User: My target is a DUF6922 domain-containing protein from unclassified candidate division NC10, and my binder is a nanobody.

Target: MVGVRAALPVSLANDATFLFPEVDVRELDIHEDWKYILGRVLEYGTLESVRWAVGTYGTARIREFVLGRGLQVLSRKTVNYWALVLGLQDEECIQRFLKGPRNPFWPN

Starting nanobody: QVQLVESGGGLVQPGGSLRLSCAASGFIIIIAGMTWVRQAPGKGPEWIADIRNDDIDARDDSTKGRFTISRDNAKNTLYLQMTSLKPEDTALYYCTAAGLWDRRRGKEKDYRGPGTQVTVSS

Here is the predicted structure of the unmutated complex.
């Protein structure tokens, strides 16, 4: 099968080694693997990597992530920061996450 | 290949202490959300504590002040220090790792180990 991958930019090569040590970053697809990429970039990325993610995915995709999978993988500090930046403070899931104990996914 | 292996369980008397270990391989433990979960026979799984980045969170009810999560990055190992053990702490204890890559599926996956049994009995 012939496919086209949207690879991580070369300008992020140094960050990519730290952010994704368990994978060959050349095999990541920016659009197919966006949740995995955002989880690492938003939590551990440099300012340059975060700016790239905002430019690439836009605030709508990042909002979707923070309101969903982000609550399963991001630290409380990181969720709080993005909720403030994106104006999500009033979302019920954000309030529950930030004010209550976390309840990690079962069966994950 | 990602693998999690728990150890340190066993039979202990009420009031005793145990330290559980979760040895991780195939990834660097500091980049994952790491969690301890327990499941007693006939009951649903029960979250205990996690570390995400350097952010620790723990239950404030059944294990309040008695269980402490930590990790040793050099040994790539997650720990649960358990003190003042009670019969209701009897359960299978296992660790999970969130937000990792599953090479076989070509996608993100969460992992868990087979667990280690803790039995608190006179």

What is the site like?

Advisor: It spans helices and loops, mixing nonpolar surfaces such as target Pro21, Val23 and Tyr36 with basic Arg40, Arg69, Arg76 and Arg102. All structures and binding effects here are computed, with nothing measured experimentally. Numbering is sequential along each chain, without an antibody scheme. Each mutant is built on and compared with the reference, the best design so far.

User: Classify the effect of L100V+E108D on binding as increased, decreased or unchanged.

Advisor: Predicted to be about unchanged, so the reference stays. Binder Val100, like the leucine, only grazes the target. The shorter Asp108 still lies against target Tyr36 and forms a salt bridge with Arg69.

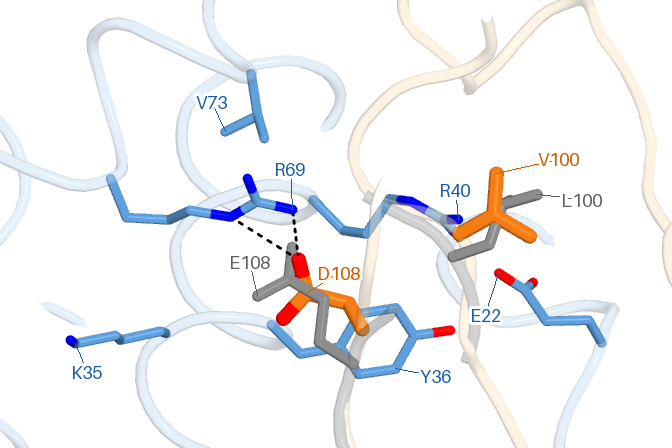
L100V+E108D near target Glu22, Tyr36, Arg40 and Arg69, with old side chains gray, new ones orange and target residues blue. These views use one predicted model apiece and draw its polar contacts as dashes; a bond that most other predictions lack is treated as absent in the text.

User: Might D50Q+R52Y be expected to bind more poorly?

Advisor: Yes, poorer binding is expected. Binder Gln50 touches target Arg102 but loses aspartate's salt bridge. Tyr52 hydrogen-bonds to the target backbone at Val73, whereas arginine reaches Leu71, Gln72 and Leu74. The pose shifts, and the two substitutions' effects cannot be separated.

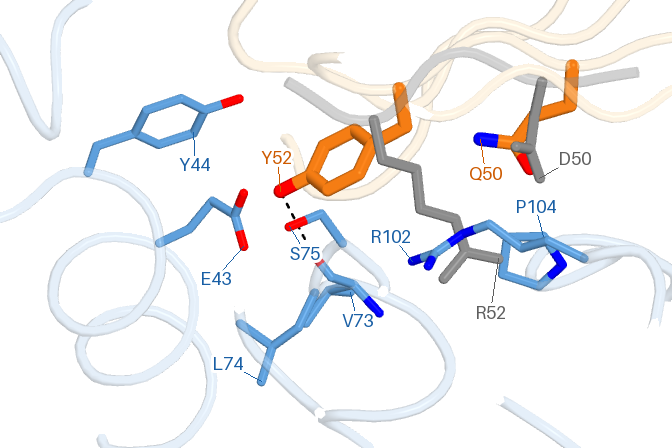
D50Q+R52Y with target Glu43, Val73, Leu74 and Arg102.

User: Hypothetically, would W101Y make binding worse or better?

Advisor: Neither, by prediction, so it is set aside. Tyrosine keeps tryptophan's packing against target Val23, Leu28, Asp33 and Tyr36, suggesting that one aromatic ring covers this patch adequately.

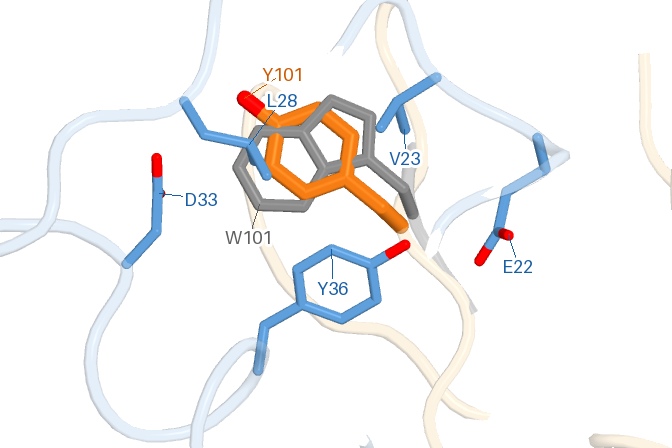
W101Y with target Val23, Leu28, Asp33 and Tyr36.

User: Classify E108I as affinity-enhancing, affinity-reducing or neutral.

Advisor: Affinity-reducing, as modelled. Isoleucine cannot replace glutamate's salt bridge to target Arg69. That is a plausible cause, but the mutant cannot be placed reliably, so its contacts are unknown.

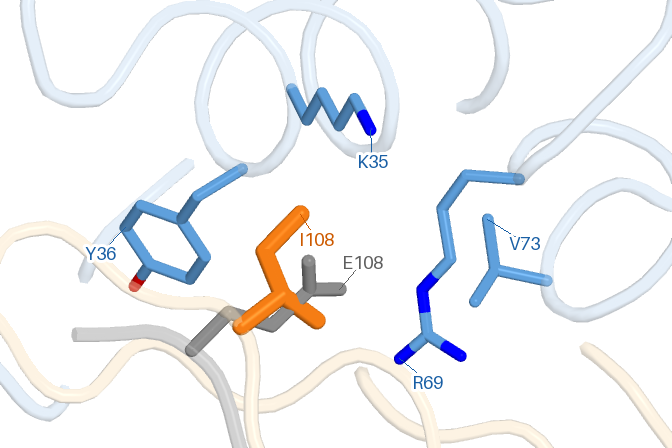
E108I laid onto the earlier pose, beside target Tyr36 and Arg69.

User: Is binding increased, decreased or unchanged by I56M?

Advisor: Essentially unchanged in the prediction. Binder Ile56 only brushes target Arg102 and methionine finds no lasting contact, so little seems at stake.

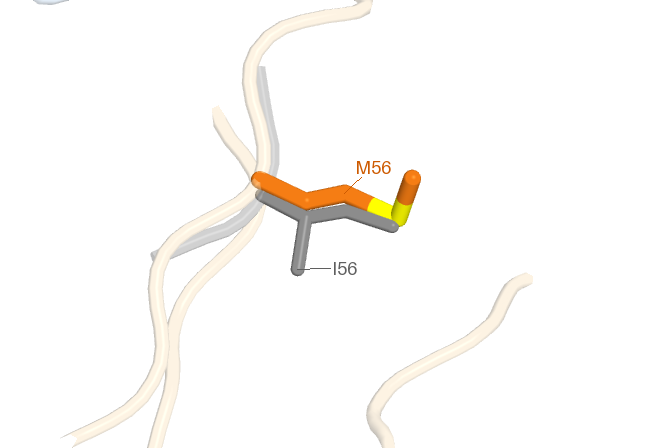
I56M, with no target residue close enough to draw.

User: Might I30G bind more poorly?

Advisor: No; it is predicted to bind better and becomes the reference. Both residues hydrogen-bond to target Tyr44 through their backbone, so the contacts don't explain the gain. Glycine may let CDR1 bend more comfortably.

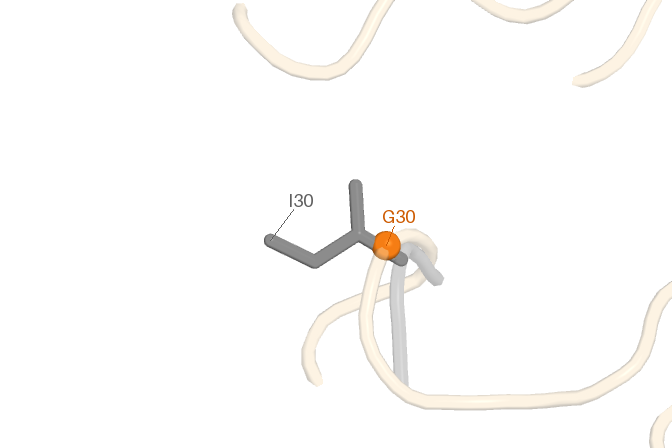
I30G, with no target residue in drawing range.

User: Would D54R make binding worse or better?

Advisor: Worse, by prediction. Neither residue contacts the target steadily, but binder Arg52 trades its backbone partners, target Leu71 and Leu74, for Val73. Making CDR2 more positive may also suit this basic region poorly.

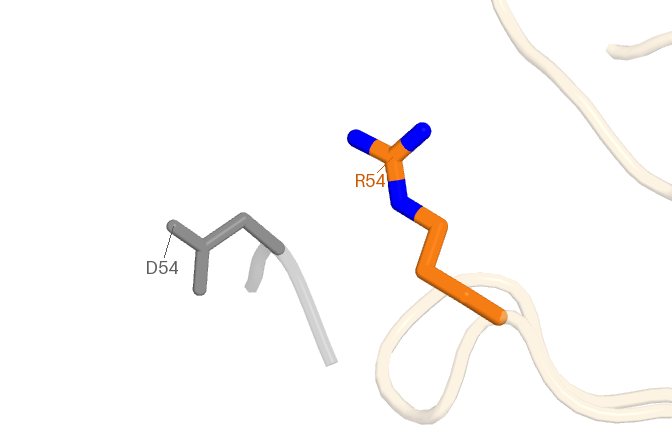
D54R, with the old binder laid onto the new pose.

User: Is G33A+W101Y affinity-enhancing, affinity-reducing or neutral?

Advisor: Predicted to be affinity-enhancing, and both substitutions join the reference. Binder Ala33 rests against target Val73, where glycine has no stable contact, while Tyr101 retains most of tryptophan's packing. Since W101Y alone is neutral on the starting design, the added methyl is the likelier contributor, though it is not tested alone.

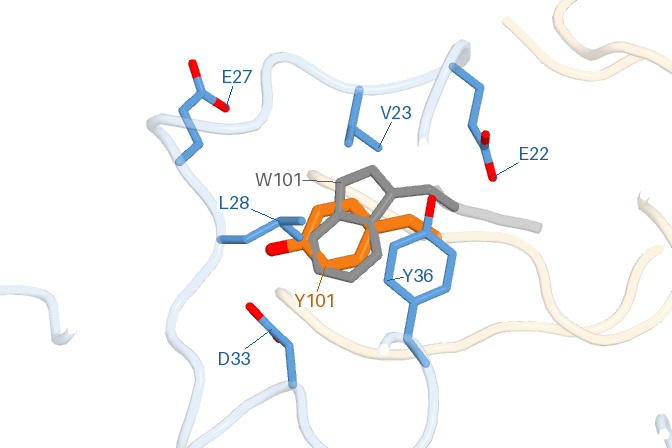
W101Y with target Glu22, Val23, Leu28, Asp33 and Tyr36.

User: Classify the effect of L100V alone on binding.

Advisor: Increased, as computed, so it is carried forward. Both side chains merely skim target Glu22, Tyr36 and Arg40. The gains lie elsewhere: binder Phe27 meets target Glu22, binder Val37 meets Phe105, and binder Ile31's backbone bonds to Arg40. The smaller residue may help the nanobody settle. The earlier neutral result involves E108D and a different reference.

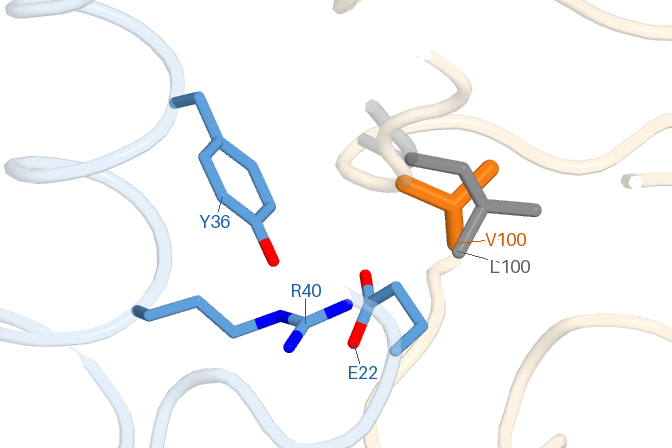
L100V with target Glu22, Tyr36 and Arg40.

User: Should I expect I31Y+R59Y to bind more poorly?

Advisor: Yes, far poorer binding is expected. Binder Tyr31 keeps isoleucine's packing partners and bonds to the backbone of target Phe18, but the pose moves and contacts with target Glu22 and Phe105 are lost. Binder position 59 hardly reaches the target either way. Crowding by Tyr31 is plausible, though neither substitution is isolated.

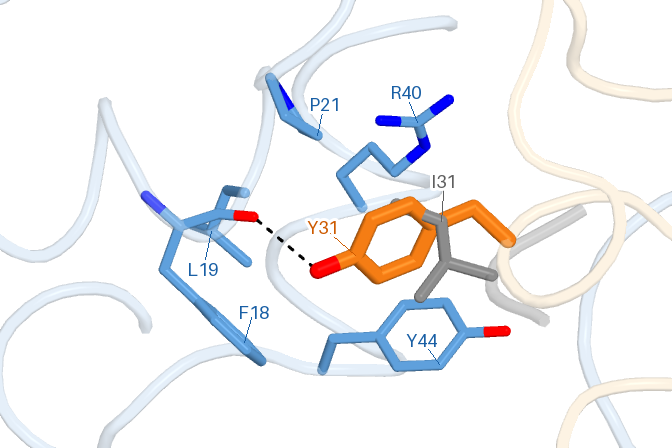
I31Y with target Phe18, Pro21, Arg40 and Tyr44.

User: Hypothetically, is G26H worse or better for binding?

Advisor: Neither, in the model. Histidine, like glycine, makes only glancing contact with target Glu22, so its ring apparently adds little.

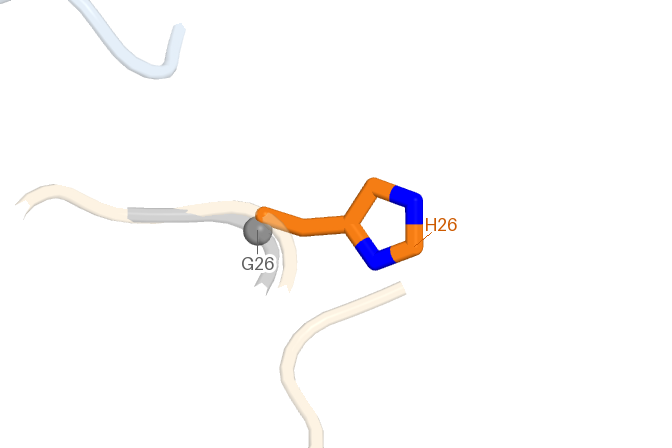
G26H, with no target residue near enough to show.

User: How would you classify R52E for affinity?

Advisor: Strongly affinity-reducing, by prediction. Binder Arg52 hydrogen-bonds to the target backbone at Leu71 and Leu74 and lies along Gln72 to Ser75. Glutamate gains salt bridges with target Arg76 and Arg102 but loses those bonds and much of the packing. Arginine's reach and hydrogen-bond donors apparently matter more than matching the nearby charge.

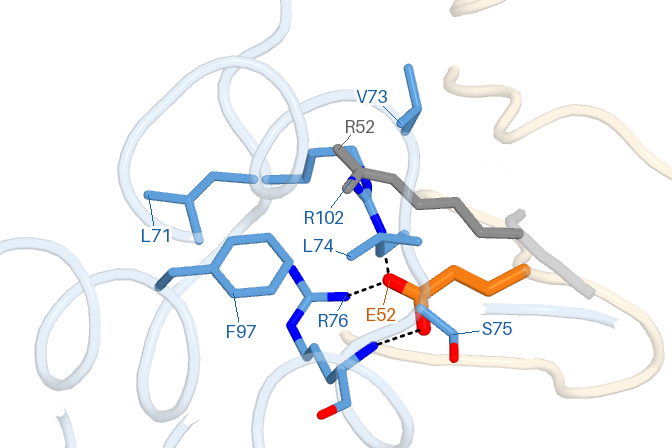
R52E with target Leu71, Leu74, Arg76 and Arg102.

User: Does I31T leave binding increased, decreased or unchanged?

Advisor: Decreased, as modelled. Threonine retains the backbone hydrogen bond to target Arg40 but loses isoleucine's packing against Pro21, Arg40 and Tyr44. It is probably too small and polar for that surface.

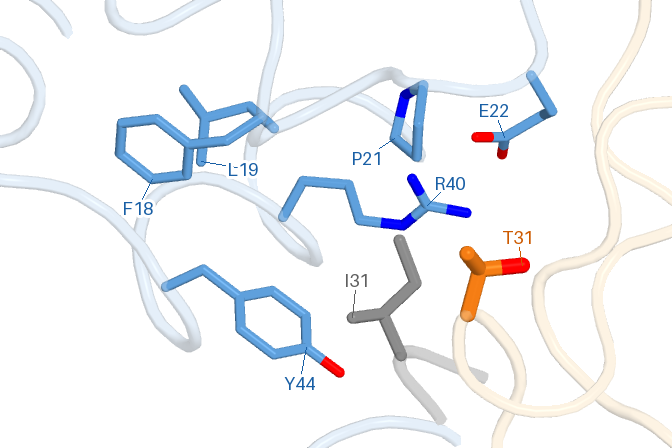
I31T with target Pro21, Arg40 and Tyr44.

User: Might I28F+I31L bind more poorly?

Advisor: No; predicted binding is similar, and the reference stands. Binder Phe28 still touches target Pro21, and Leu31 preserves isoleucine's contacts with Pro21, Arg40 and Tyr44, as befits an aliphatic residue of equal size.

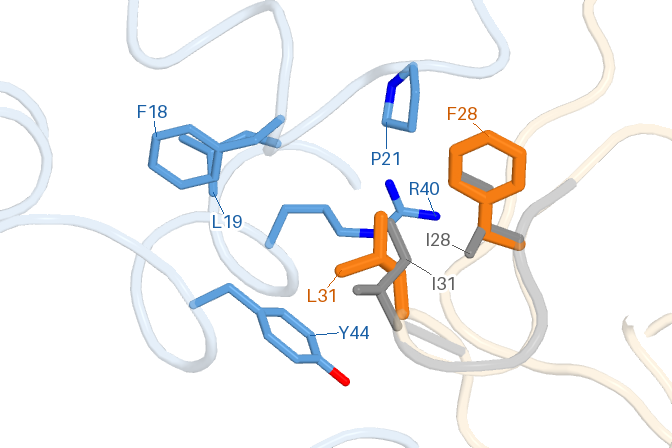
I28F+I31L with target Phe18, Pro21, Arg40 and Tyr44.

User: Would G99A make this a worse binder or a better one?

Advisor: Worse, according to the prediction. The backbone bond to target Arg40 survives and alanine adds contact with Val73, while binder Phe27 leaves target Glu22. The contacts give no clear explanation; CDR3 may need glycine's compactness or backbone freedom.

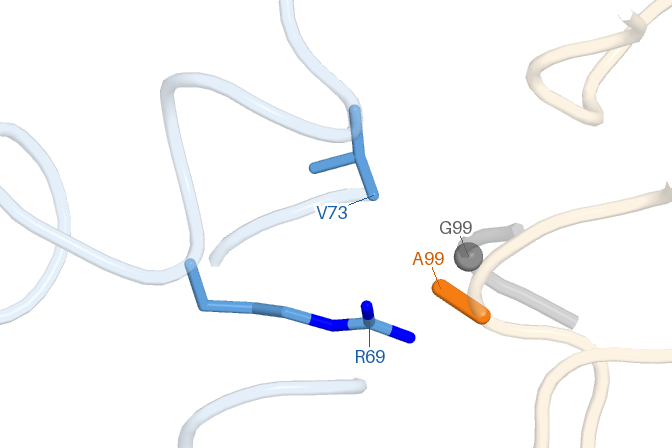
G99A with target Arg69 and Val73.

User: Classify R52F+G99W as affinity-enhancing, affinity-reducing or neutral.

Advisor: Predicted to be severely affinity-reducing, with no dependable pose to inspect. Phenylalanine cannot supply arginine's side-chain hydrogen bonds, and tryptophan adds bulk where even alanine is disfavored. Either or both could be responsible.

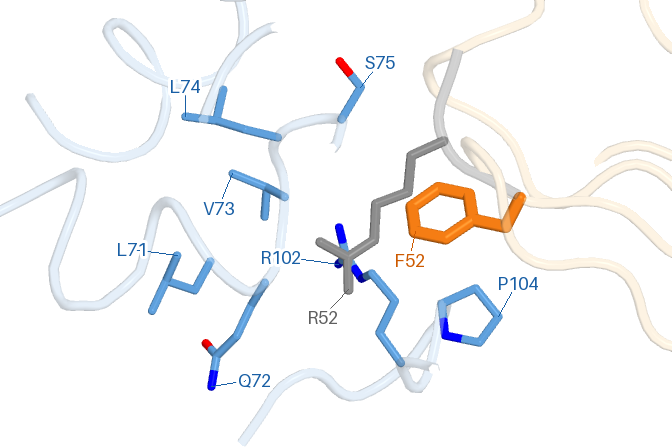
R52F with target Leu71, Val73, Leu74 and Arg102.

User: Is binding increased, decreased or unchanged with D50Y?

Advisor: Greatly decreased, as computed. Tyrosine bonds to the target backbone from Val73 to Ser75 but gives up aspartate's salt bridge to Arg102, and the binder loses contacts with target Glu22, Arg40 and Phe105. Lost charge and added bulk probably outweigh the new bonds.

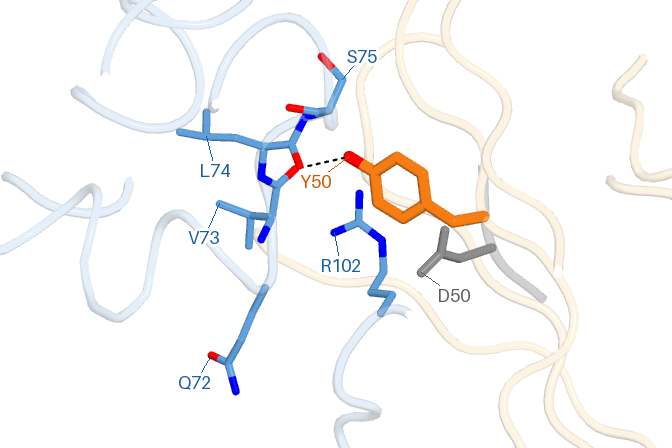
D50Y with target Val73, Leu74, Ser75 and Arg102.

User: Might I28L be expected to bind more poorly?

Advisor: No; similar binding is expected, so the reference is kept. Leucine sits against target Pro21 as isoleucine does, suggesting that this contact tolerates different hydrophobic shapes.

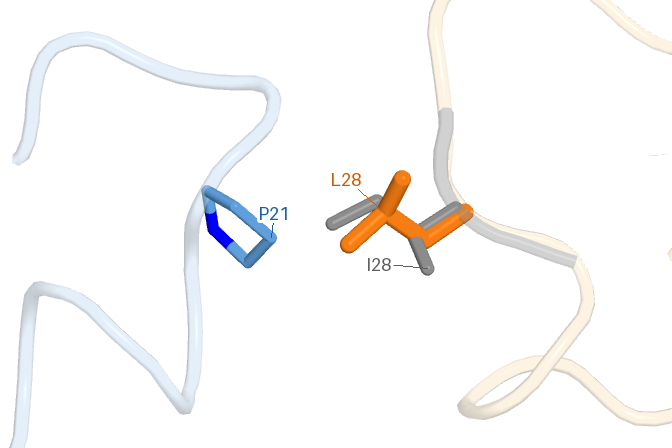
I28L with target Pro21.

User: Which design is best overall?

Advisor: The one carrying I30G+G33A+L100V+W101Y. It is predicted to bind far better than the start, with a confidently modelled interface.

Final nanobody: QVQLVESGGGLVQPGGSLRLSCAASGFIIGIAAMTWVRQAPGKGPEWIADIRNDDIDARDDSTKGRFTISRDNAKNTLYLQMTSLKPEDTALYYCTAAGVYDRRRGKEKDYRGPGTQVTVSS

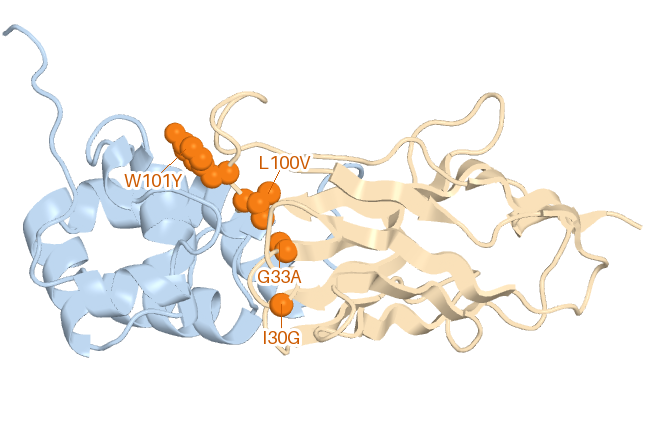
The whole final complex, target pale blue and binder pale orange, with side chains that differ from the start as orange spheres.

User: What does this target want from a binder?

Advisor: The predictions favor acidic residues facing its arginines: binder Asp50, Asp55 and Asp57 around target Arg102 and Arg76, and binder Glu108 and Asp110 at target Arg69. Yet binder position 52 favors arginine, which grips the target backbone despite the like charge nearby.

For packing, they favor a medium aliphatic residue at binder position 31, a hydrophobic one at 28, and an aromatic at 101, paired in the best design with Ala33. Framework Val37, Pro45 and Trp47 cover the target loop from Pro101 to Phe105. Compact residues do well at binder Gly30, Gly99 and Val100.

The predictions argue against removing the acids at binder positions 50 and 108, replacing Arg52, putting arginine at 54, enlarging Gly99, or using threonine, and possibly tyrosine, at 31.